The target was an antibiotic biosynthesis monooxygenase from Alphaproteobacteria, and the starting design was a 79-residue minibinder.

Target sequence: MIDETPSSGPILRMFQVRTKPGRAAELIGKFGVTSAKVVRGHPGNQGYFYGYGVGSNEDYVVFTSVWRDLEAVKARFGDAWRESFLPPGYEDLIEDCSIHHIDVGSGWHVDLARDI

Starting design: DDDLDEIALILLILLLAVLFMESADEFVFEFEFNNDKSLTVSIVIDGDKITIDVSSDSGDYTFDAELNPDEKRVRLRRR

Backbone model:
Amino acid sequence: MIDETPSSGPILRMFQVRTKPGRAAELIGKFGVTSAKVVRGHPGNQGYFYGYGVGSNEDYVVFTSVWRDLEAVKARFGDAWRESFLPPGYEDLIEDCSIHHIDVGSGWHVDLARDI
Amino acid sequence: DDDLDEIALILLILLLAVLFMESADEFVFEFEFNNDKSLTVSIVIDGDKITIDVSSDSGDYTFDAELNPDEKRVRLRRR
Repeated sequence: MIDETPSSGPILRMFQVRTKPGRAAELIGKFGVTSAKVVRGHPGNQGYFYGYGVGSNEDYVVFTSVWRDLEAVKARFGDAWRESFLPPGYEDLIEDCSIHHIDVGSGWHVDLARDI
Repeated sequence: DDDLDEIALILLILLLAVLFMESADEFVFEFEFNNDKSLTVSIVIDGDKITIDVSSDSGDYTFDAELNPDEKRVRLRRR
């Protein structure tokens, strides 16, 4: 530990939501404006993306921000970084939510097969 | 070549995001990136089978994915 950098990143900060019935489109709209402003432009932020389920998953939405390392996450969200950050009005749309942090660079590997 | 590597990283990030969703065995997501890239990514998980469709300005791609959680590895195979 002392002789190694603990994280190579990127870190995904994944905000996962099951909305109240019929409220997913409204929350997706807020993701593109309000949640985007929470992360865009802050030190170490490398981008964000968001999406929604379709069909049987129509009430599920996700907002994921990408960070250089965990220290960048802590710098943005403070001591409460392990908790969901809910801008005003989000609680009214949400049935359940969770927050997860995933270290893609040091924990997971991707192999892209170029030929069959 | 660099475009395919970037797409592979984006797809890994999306797959990991989807894998931590608590939902039914089958679902479809469409993702939209808010960078200079216009990508739409649809991920369908049906049991052990994962299919990823990417729609971009430079073309459309379909991948099959094999997930090995114990080894923390994803193999993407382009159709």

All structures and binding outcomes here were predicted by computer, and none was measured. The binder's helix 1 lay across target Leu12, Met14, Phe49 and Trp108. Its strand 1 paired with the target strand around Tyr50, and its strand 5 with the target's His109 to Ala113. Each mutant was compared with the reference, meaning the best design so far. Substituted residues always belong to the binder.

## Mutant 1

Ile13Leu/Ala17Leu/Ala24Lys/Val28Trp altered helix 1, a loop and strand 1. Ile13 had touched target Leu12 and Phe49, and Ala17 target Met14 and Phe49. Ala24 had grazed target Asn57, while Val28 paired with target Val54.

On evaluation, this mutant was predicted to bind more weakly than the reference. The model could not place it reliably. The larger side chains may have crowded the interface, but none could be blamed individually.

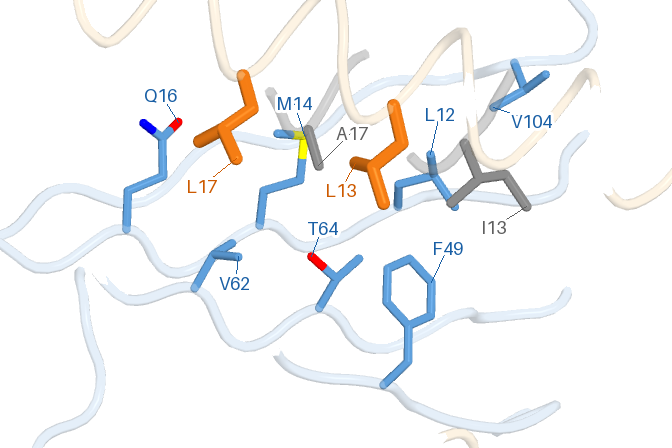
Ile13Leu and Ala17Leu near target Leu12, Met14 and Phe49, with old side chains gray, new ones orange and target residues blue. Here and below, any dashes link polar atoms that lie close in one sampled model; the discussion ignores those that don't recur across predictions.

## Mutant 2

In Phe20Ala/Phe27His/Phe29Leu/Leu76Tyr, helix residue Phe20 had rested on target Met14 and Ile102. On strand 1, Phe27 had brushed target Asn57 and Phe29 had covered target Tyr52 and Gly53. Leu76, on strand 5, had met target Val110 and Leu112.

The model suggested that these substitutions hindered recognition of the target. No trustworthy pose emerged. Giving up so much aromatic surface was a plausible cost, as was adding bulk at 76.

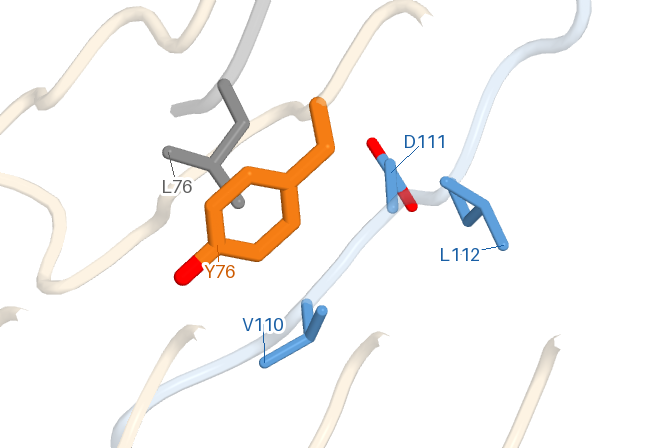
Leu76Tyr beside target Val110, Asp111 and Leu112.

## Mutant 3

Glu32Gln removed a charge from strand 1, where Glu32 had hydrogen-bonded to target Tyr50, backbone to backbone.

Relative to the reference, predicted affinity stayed at baseline. Gln32 lay against Tyr50, and binder Phe29 picked up target Val62. The charge appeared dispensable in this pose, and the starting design remained the reference.

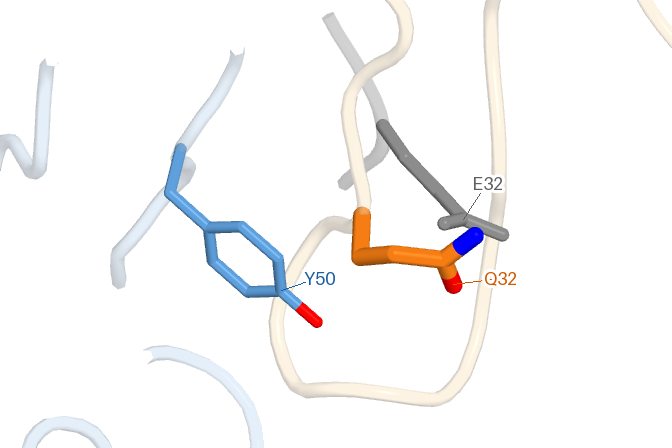
Glu32Gln beside target Tyr50.

## Mutant 4

Ala17His/Leu67His/Leu76Ala/Arg77Lys touched the helix and strands 4 and 5. Ala17 had faced target Met14 and Phe49, Leu67 target Trp108, Leu76 target Val110 and Leu112, and Arg77 target Ala113.

The prediction was a worse binder, with no dependable pose. Polar histidines at hydrophobic contacts, or the shortened side chain at 76, could have been responsible.

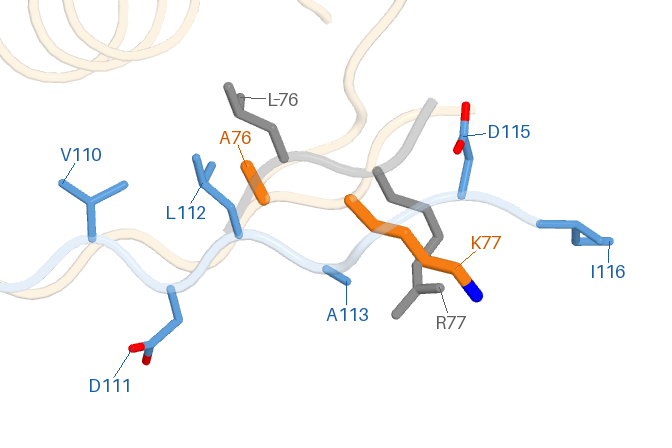
Leu76Ala and Arg77Lys along target Val110 to Ala113.

## Mutant 5

In Ala8Arg/Glu22Ser/Glu30Gln/Asn68Phe, helix residue Ala8 had touched target Leu112, and strand residue Glu30 had hydrogen-bonded to target Tyr52. Glu22 had lacked a steady partner, and Asn68 had only skimmed target Trp108.

Computed binding strength seemed level with the reference. Arg8 still reached Leu112, while Ser22 and Phe68 made no lasting contact. Gln30 paired with target Tyr50 instead, which suggested that strand 1 could slide along its partner at little cost.

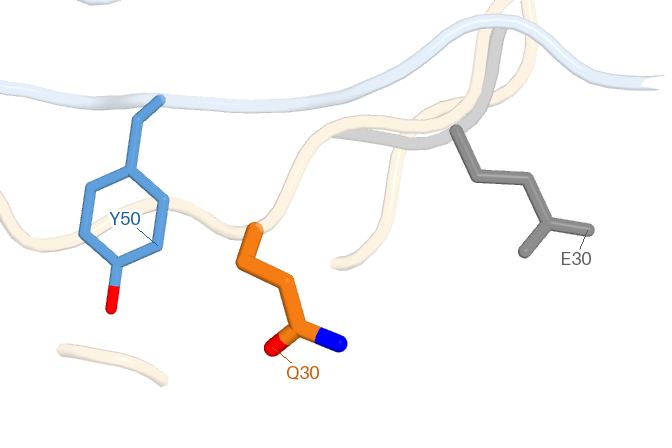
Glu30Gln near target Tyr50, with the old binder superimposed on the new pose.

## Mutant 6

Arg78Phe changed the end of strand 5, where Arg78 had scarcely reached target Ala113.

This mutant was predicted to bind as strongly as the reference. Phe78 settled against target Leu112, but binder Ala17 lost target Met14 and binder Met21 lost target Tyr60. Gains and losses may have cancelled, and the substitution was not kept.

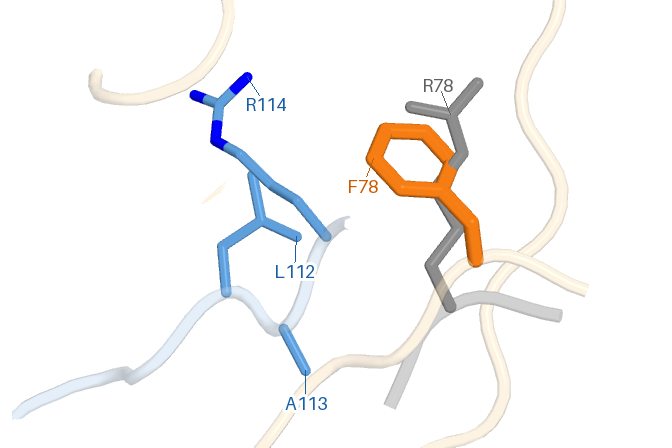
Arg78Phe beside target Leu112, Ala113 and Arg114.

## Mutant 7

Asp1Leu/Leu4Met/Lys72Ala/Leu76Gln began near the N-terminus, where Asp1 and Leu4 had grazed target Arg114. On strand 5, Lys72 had lain along target Gly107 and Trp108, and Leu76 against target Val110 and Leu112.

According to the model, the set impaired recognition. Its position on the target was uncertain. Trimming Lys72 and making position 76 polar could each have weakened the packing of strand 5.

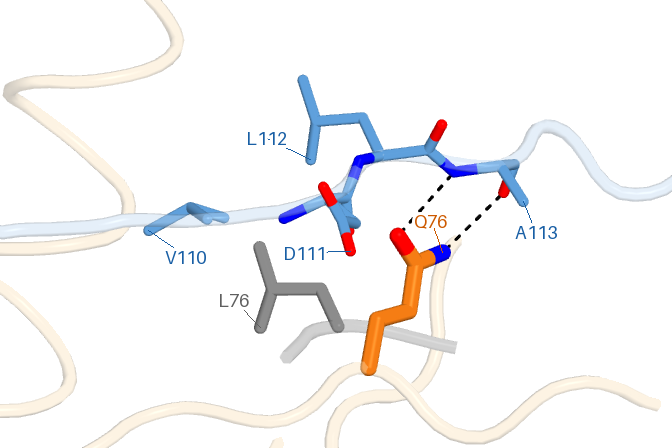
Leu76Gln beside target Val110 to Ala113.

## Mutant 8

Leu4Gly/Ala8Val/Leu12Phe/Asn34Asp mainly altered helix 1. Leu4 had brushed target Leu112, Ala8 had rested on it, and binder Leu12 had nestled among target Val104, Trp108 and Val110. Loop residue Asn34 had hydrogen-bonded to target Tyr48.

Predicted affinity fell below that of the reference, and no reliable complex was found. Glycine tends to destabilize helices, and phenylalanine may have overfilled its site, but these possibilities were not separated.

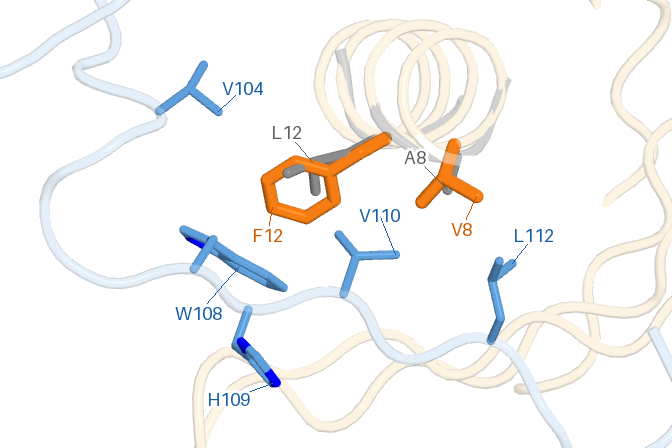
Leu12Phe and Ala8Val facing target Val104, Trp108, Val110 and Leu112.

## Mutant 9

Ile13Phe placed an aromatic ring on helix 1, where Ile13 had touched target Leu12 and Phe49.

The model returned a far better binder. Phe13 kept both partners and reached target Val66 and Val104, while binder Leu12 exchanged Val104 for target His109. The ring probably filled a hydrophobic hollow that isoleucine had left partly empty. This mutant became the reference.

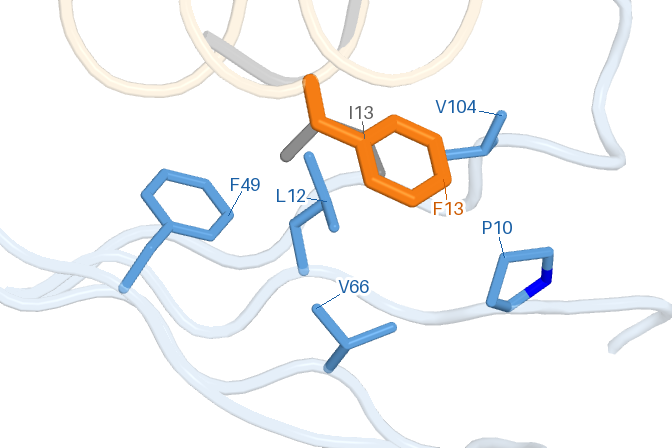
Ile13Phe among target Pro10, Leu12, Phe49, Val66 and Val104.

## Mutant 10

Val74Ile added a carbon on strand 5. Val74 had paired with the backbone of target His109 and Asp111 and leaned on target Val110.

Modelled binding seemed weaker than for the reference. Ile74 retained those contacts, but binder Lys72 lost its backbone hydrogen bond to His109. The extra bulk may have pried the strands slightly apart.

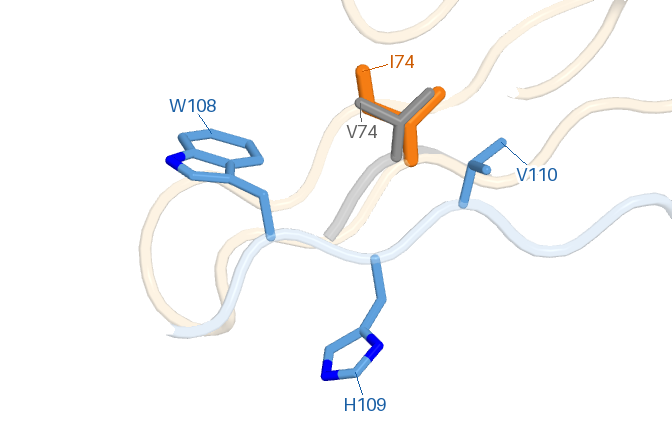
Val74Ile beside target Trp108, His109 and Val110.

## Mutant 11

Leu76Ile moved a side-chain branch closer to the backbone. Leu76 had pressed on target Val110 and paired with target Asp111 and Ala113.

This mutant was predicted to bind far more weakly than the reference. Ile76 kept those contacts and touched target Leu112, yet binder Ala8, Leu12 and Phe63 lost target Val110, His109 and Leu112, respectively. Leucine's particular shape apparently let its neighbors seat properly, consistent with the earlier setbacks in sets containing tyrosine, alanine or glutamine here.

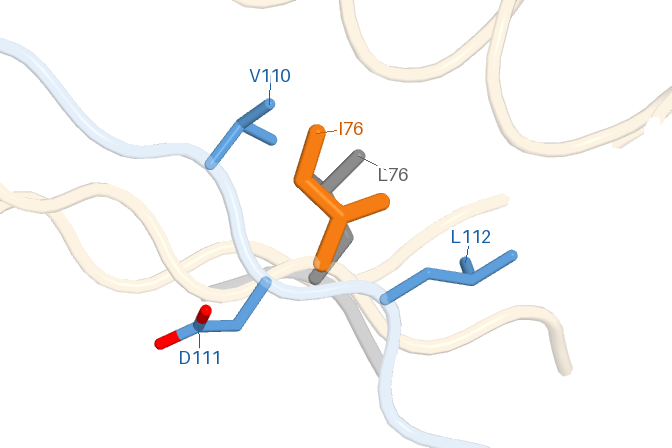
Leu76Ile beside target Val110, Asp111 and Leu112.

## Mutant 12

In Leu16Ile/Val28Ile/Phe31Val/Asp53Thr, helix residue Leu16 had touched target Leu12, Ile102 and Trp108. Strand 1 sat two residues along from its starting register, with Val28 paired to target Tyr52 and Phe31 on target Phe49. Asp53, on strand 3, had no steady partner.

The model suggested that these substitutions greatly enhanced recognition. Ile16 added target Val104, Ile28 and Val31 preserved the existing contacts, and Thr53 stayed clear of the target. Binder Ala17 regained target Met14, and binder Met21 reached target Tyr52 and Val62. Closer helix packing may have helped, as may the preference of β-branched residues for strands, but no single substitution could take the credit. All were carried into the new reference.

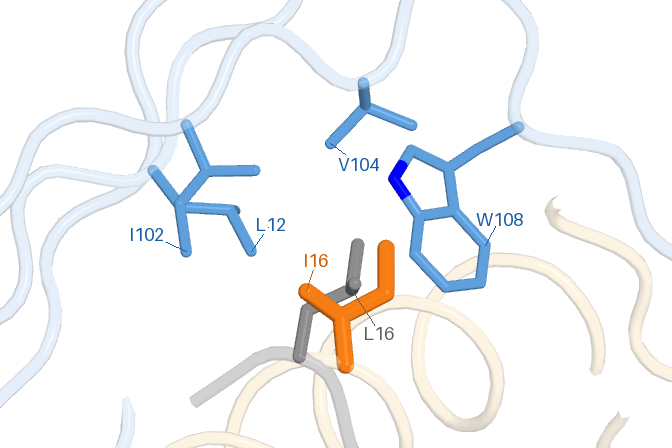
Leu16Ile among target Leu12, Ile102, Val104 and Trp108.

## Mutant 13

Ala17Leu enlarged a helix residue that had fitted against target Met14 and Phe49.

With the reference as baseline, this lowered predicted affinity. Leu17 traded Phe49 for target Thr64, and binder Phe29 lost target Phe49 and Tyr50. The space probably suited only a small side chain, in keeping with the earlier mutants carrying leucine or histidine here.

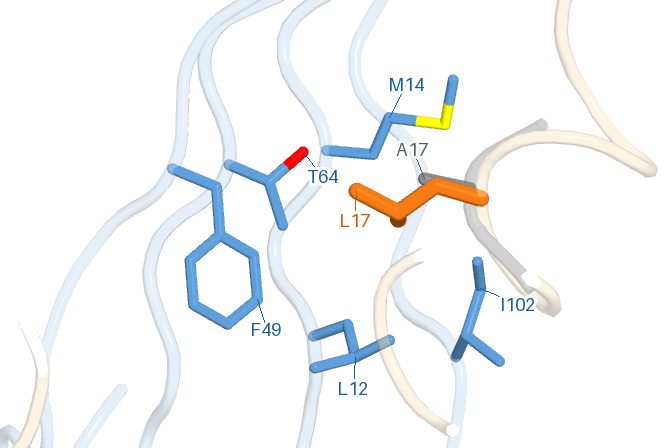
Ala17Leu near target Met14, Phe49 and Thr64.

## Mutant 14

Leu14Ile exchanged isomers at a helix position that had touched target Phe49.

The prediction was no change in binding. Ile14 kept that contact, while binder Phe33 gained target Val66 and binder Arg73 formed a salt bridge with target Asp111. Either aliphatic shape seemed adequate, and the reference retained leucine.

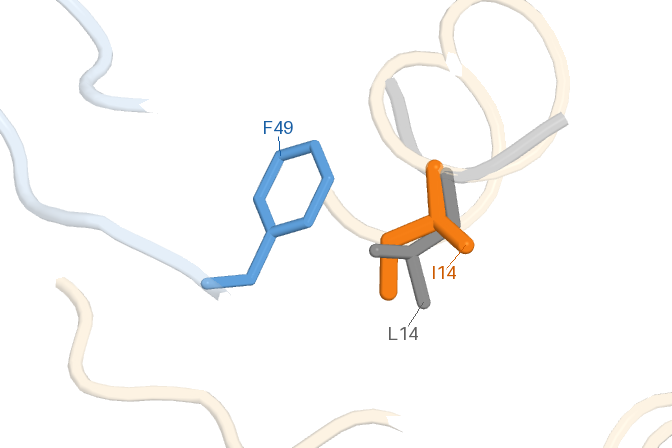
Leu14Ile beside target Phe49.

## Mutant 15

Phe13Val shrank the helix residue that had spanned target Pro10, Leu12, Phe49, Val66 and Val104.

Binding strength was computed to be lower than for the reference. Of those partners, Val13 reached only Leu12, and binder Ile16 lost target Ile102. This supported the inference that the hollow needed a large side chain.

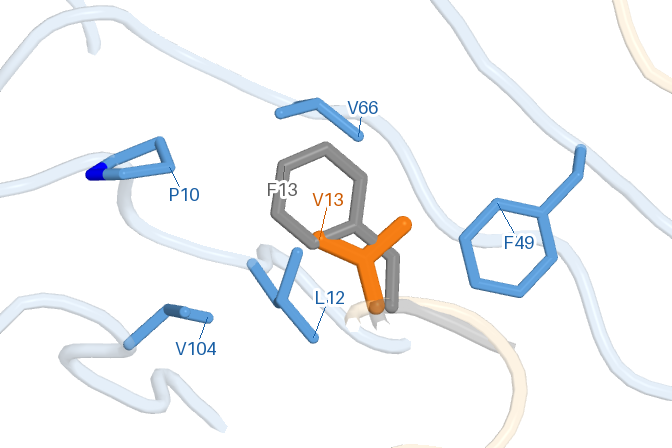
Phe13Val among target Pro10, Leu12, Phe49, Val66 and Val104.

## Mutant 16

In Ala8Ile/Phe13Ile/Glu32Tyr/Val74Gln, Ala8 and Val74 had both touched target Val110, and Phe13 had occupied the hollow by target Phe49. Glu32 had formed a salt bridge with target Arg40 and hydrogen bonds with target Tyr48.

This mutant was expected to bind much more weakly than the reference. Ile8 shifted to target Leu112 and Arg114, and Ile13 fell short of target Pro10 and Val104. Tyr32 gave up the salt bridge, whereas Gln74 kept its contacts. Losing the ring at 13 probably contributed, given mutants 9 and 15, though its share was unknown.

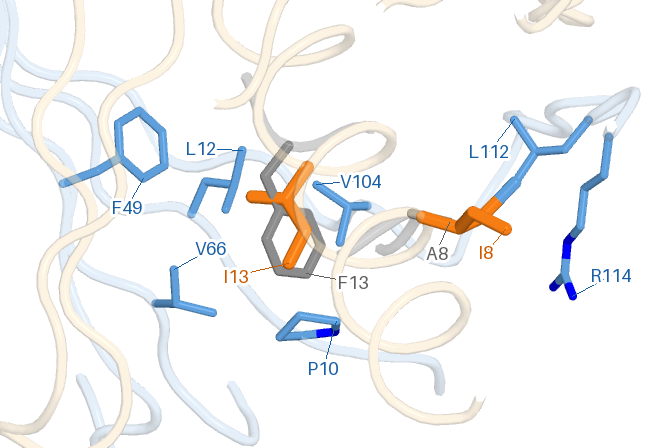
Phe13Ile and Ala8Ile near target Leu12, Phe49, Val104, Leu112 and Arg114.

## Mutant 17

Phe27His/Val31Ala/Phe33Glu/Arg75Ala centered on strand 1, where Phe27, Val31 and Phe33 had rested on target Gly53, Phe49 and Gln46, respectively. Arg75, on strand 5, had only grazed target Asp111.

The model indicated that recognition was severely hindered. His27, Ala31 and Glu33 hardly reached the target, and Ala75 remained marginal. Stripping hydrophobic bulk from this face of strand 1 was the likely cause, although the substitutions were not tested separately.

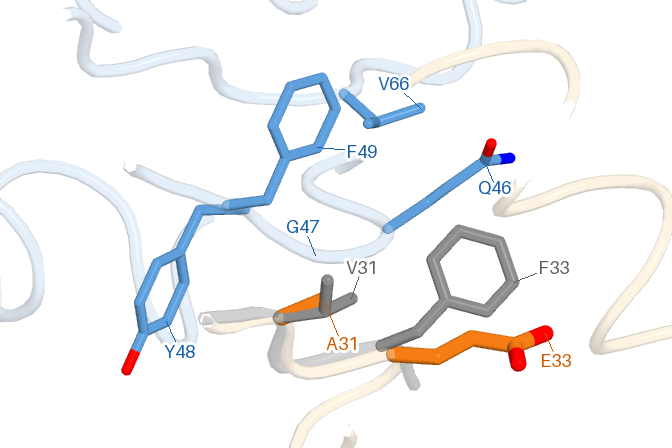
Phe33Glu and Val31Ala near target Gln46, Gly47, Tyr48 and Phe49.

## Mutant 18

Glu30Ile replaced a strand 1 residue that had lain against target Tyr50 and paired with its backbone.

Predicted affinity held at the level of the reference. Ile30 preserved both interactions, although binder Glu32 lost its salt bridge to target Arg40. Backbone pairing seemed to matter more here than side-chain identity, and the substitution was not kept.

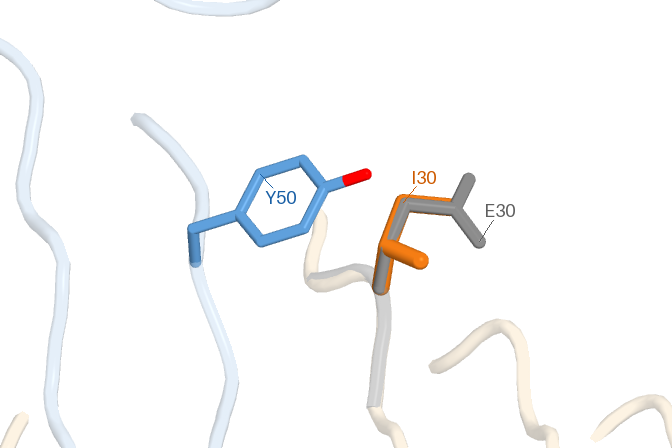
Glu30Ile beside target Tyr50.

## The final design and its target

The best design was mutant 12, carrying Ile13Phe/Leu16Ile/Val28Ile/Phe31Val/Asp53Thr. It was predicted to bind far better than the starting design, with a confidently modelled interface.

Final design: DDDLDEIALILLFLLIAVLFMESADEFIFEVEFNNDKSLTVSIVIDGDKITITVSSDSGDYTFDAELNPDEKRVRLRRR

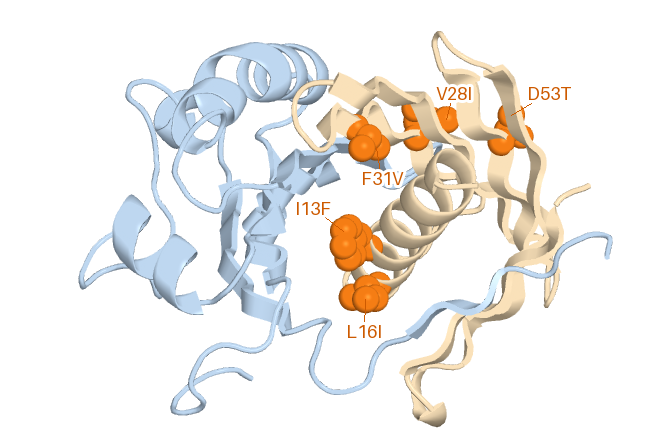
The final complex, with the target pale blue, the binder pale orange and side chains that differ from the start as orange spheres.

The predictions favored a hydrophobic helix held between two paired strands. On the helix, they favored a large aromatic side chain at binder position 13, filling the hollow lined by target Leu12, Phe49, Val66 and Val104, and a small alanine at 17 against target Met14. Isoleucine at 16, beside target Ile102 and Trp108, was favored as part of a set.

On strand 1, the model preferred backbone pairing along target Gln46 to Val54 with hydrophobic side chains at 27, 31 and 33, though these were only tested in combination. On strand 5, it preferred valine at 74 and especially leucine at 76, against target Val110. Positions 14 and 30 tolerated isoleucine, and extra peripheral contacts brought no predicted gain. The changes to avoid were shrinking 13, enlarging 17, making the packing face of strand 1 small or polar, and assuming that isoleucine could stand in at 74 or 76.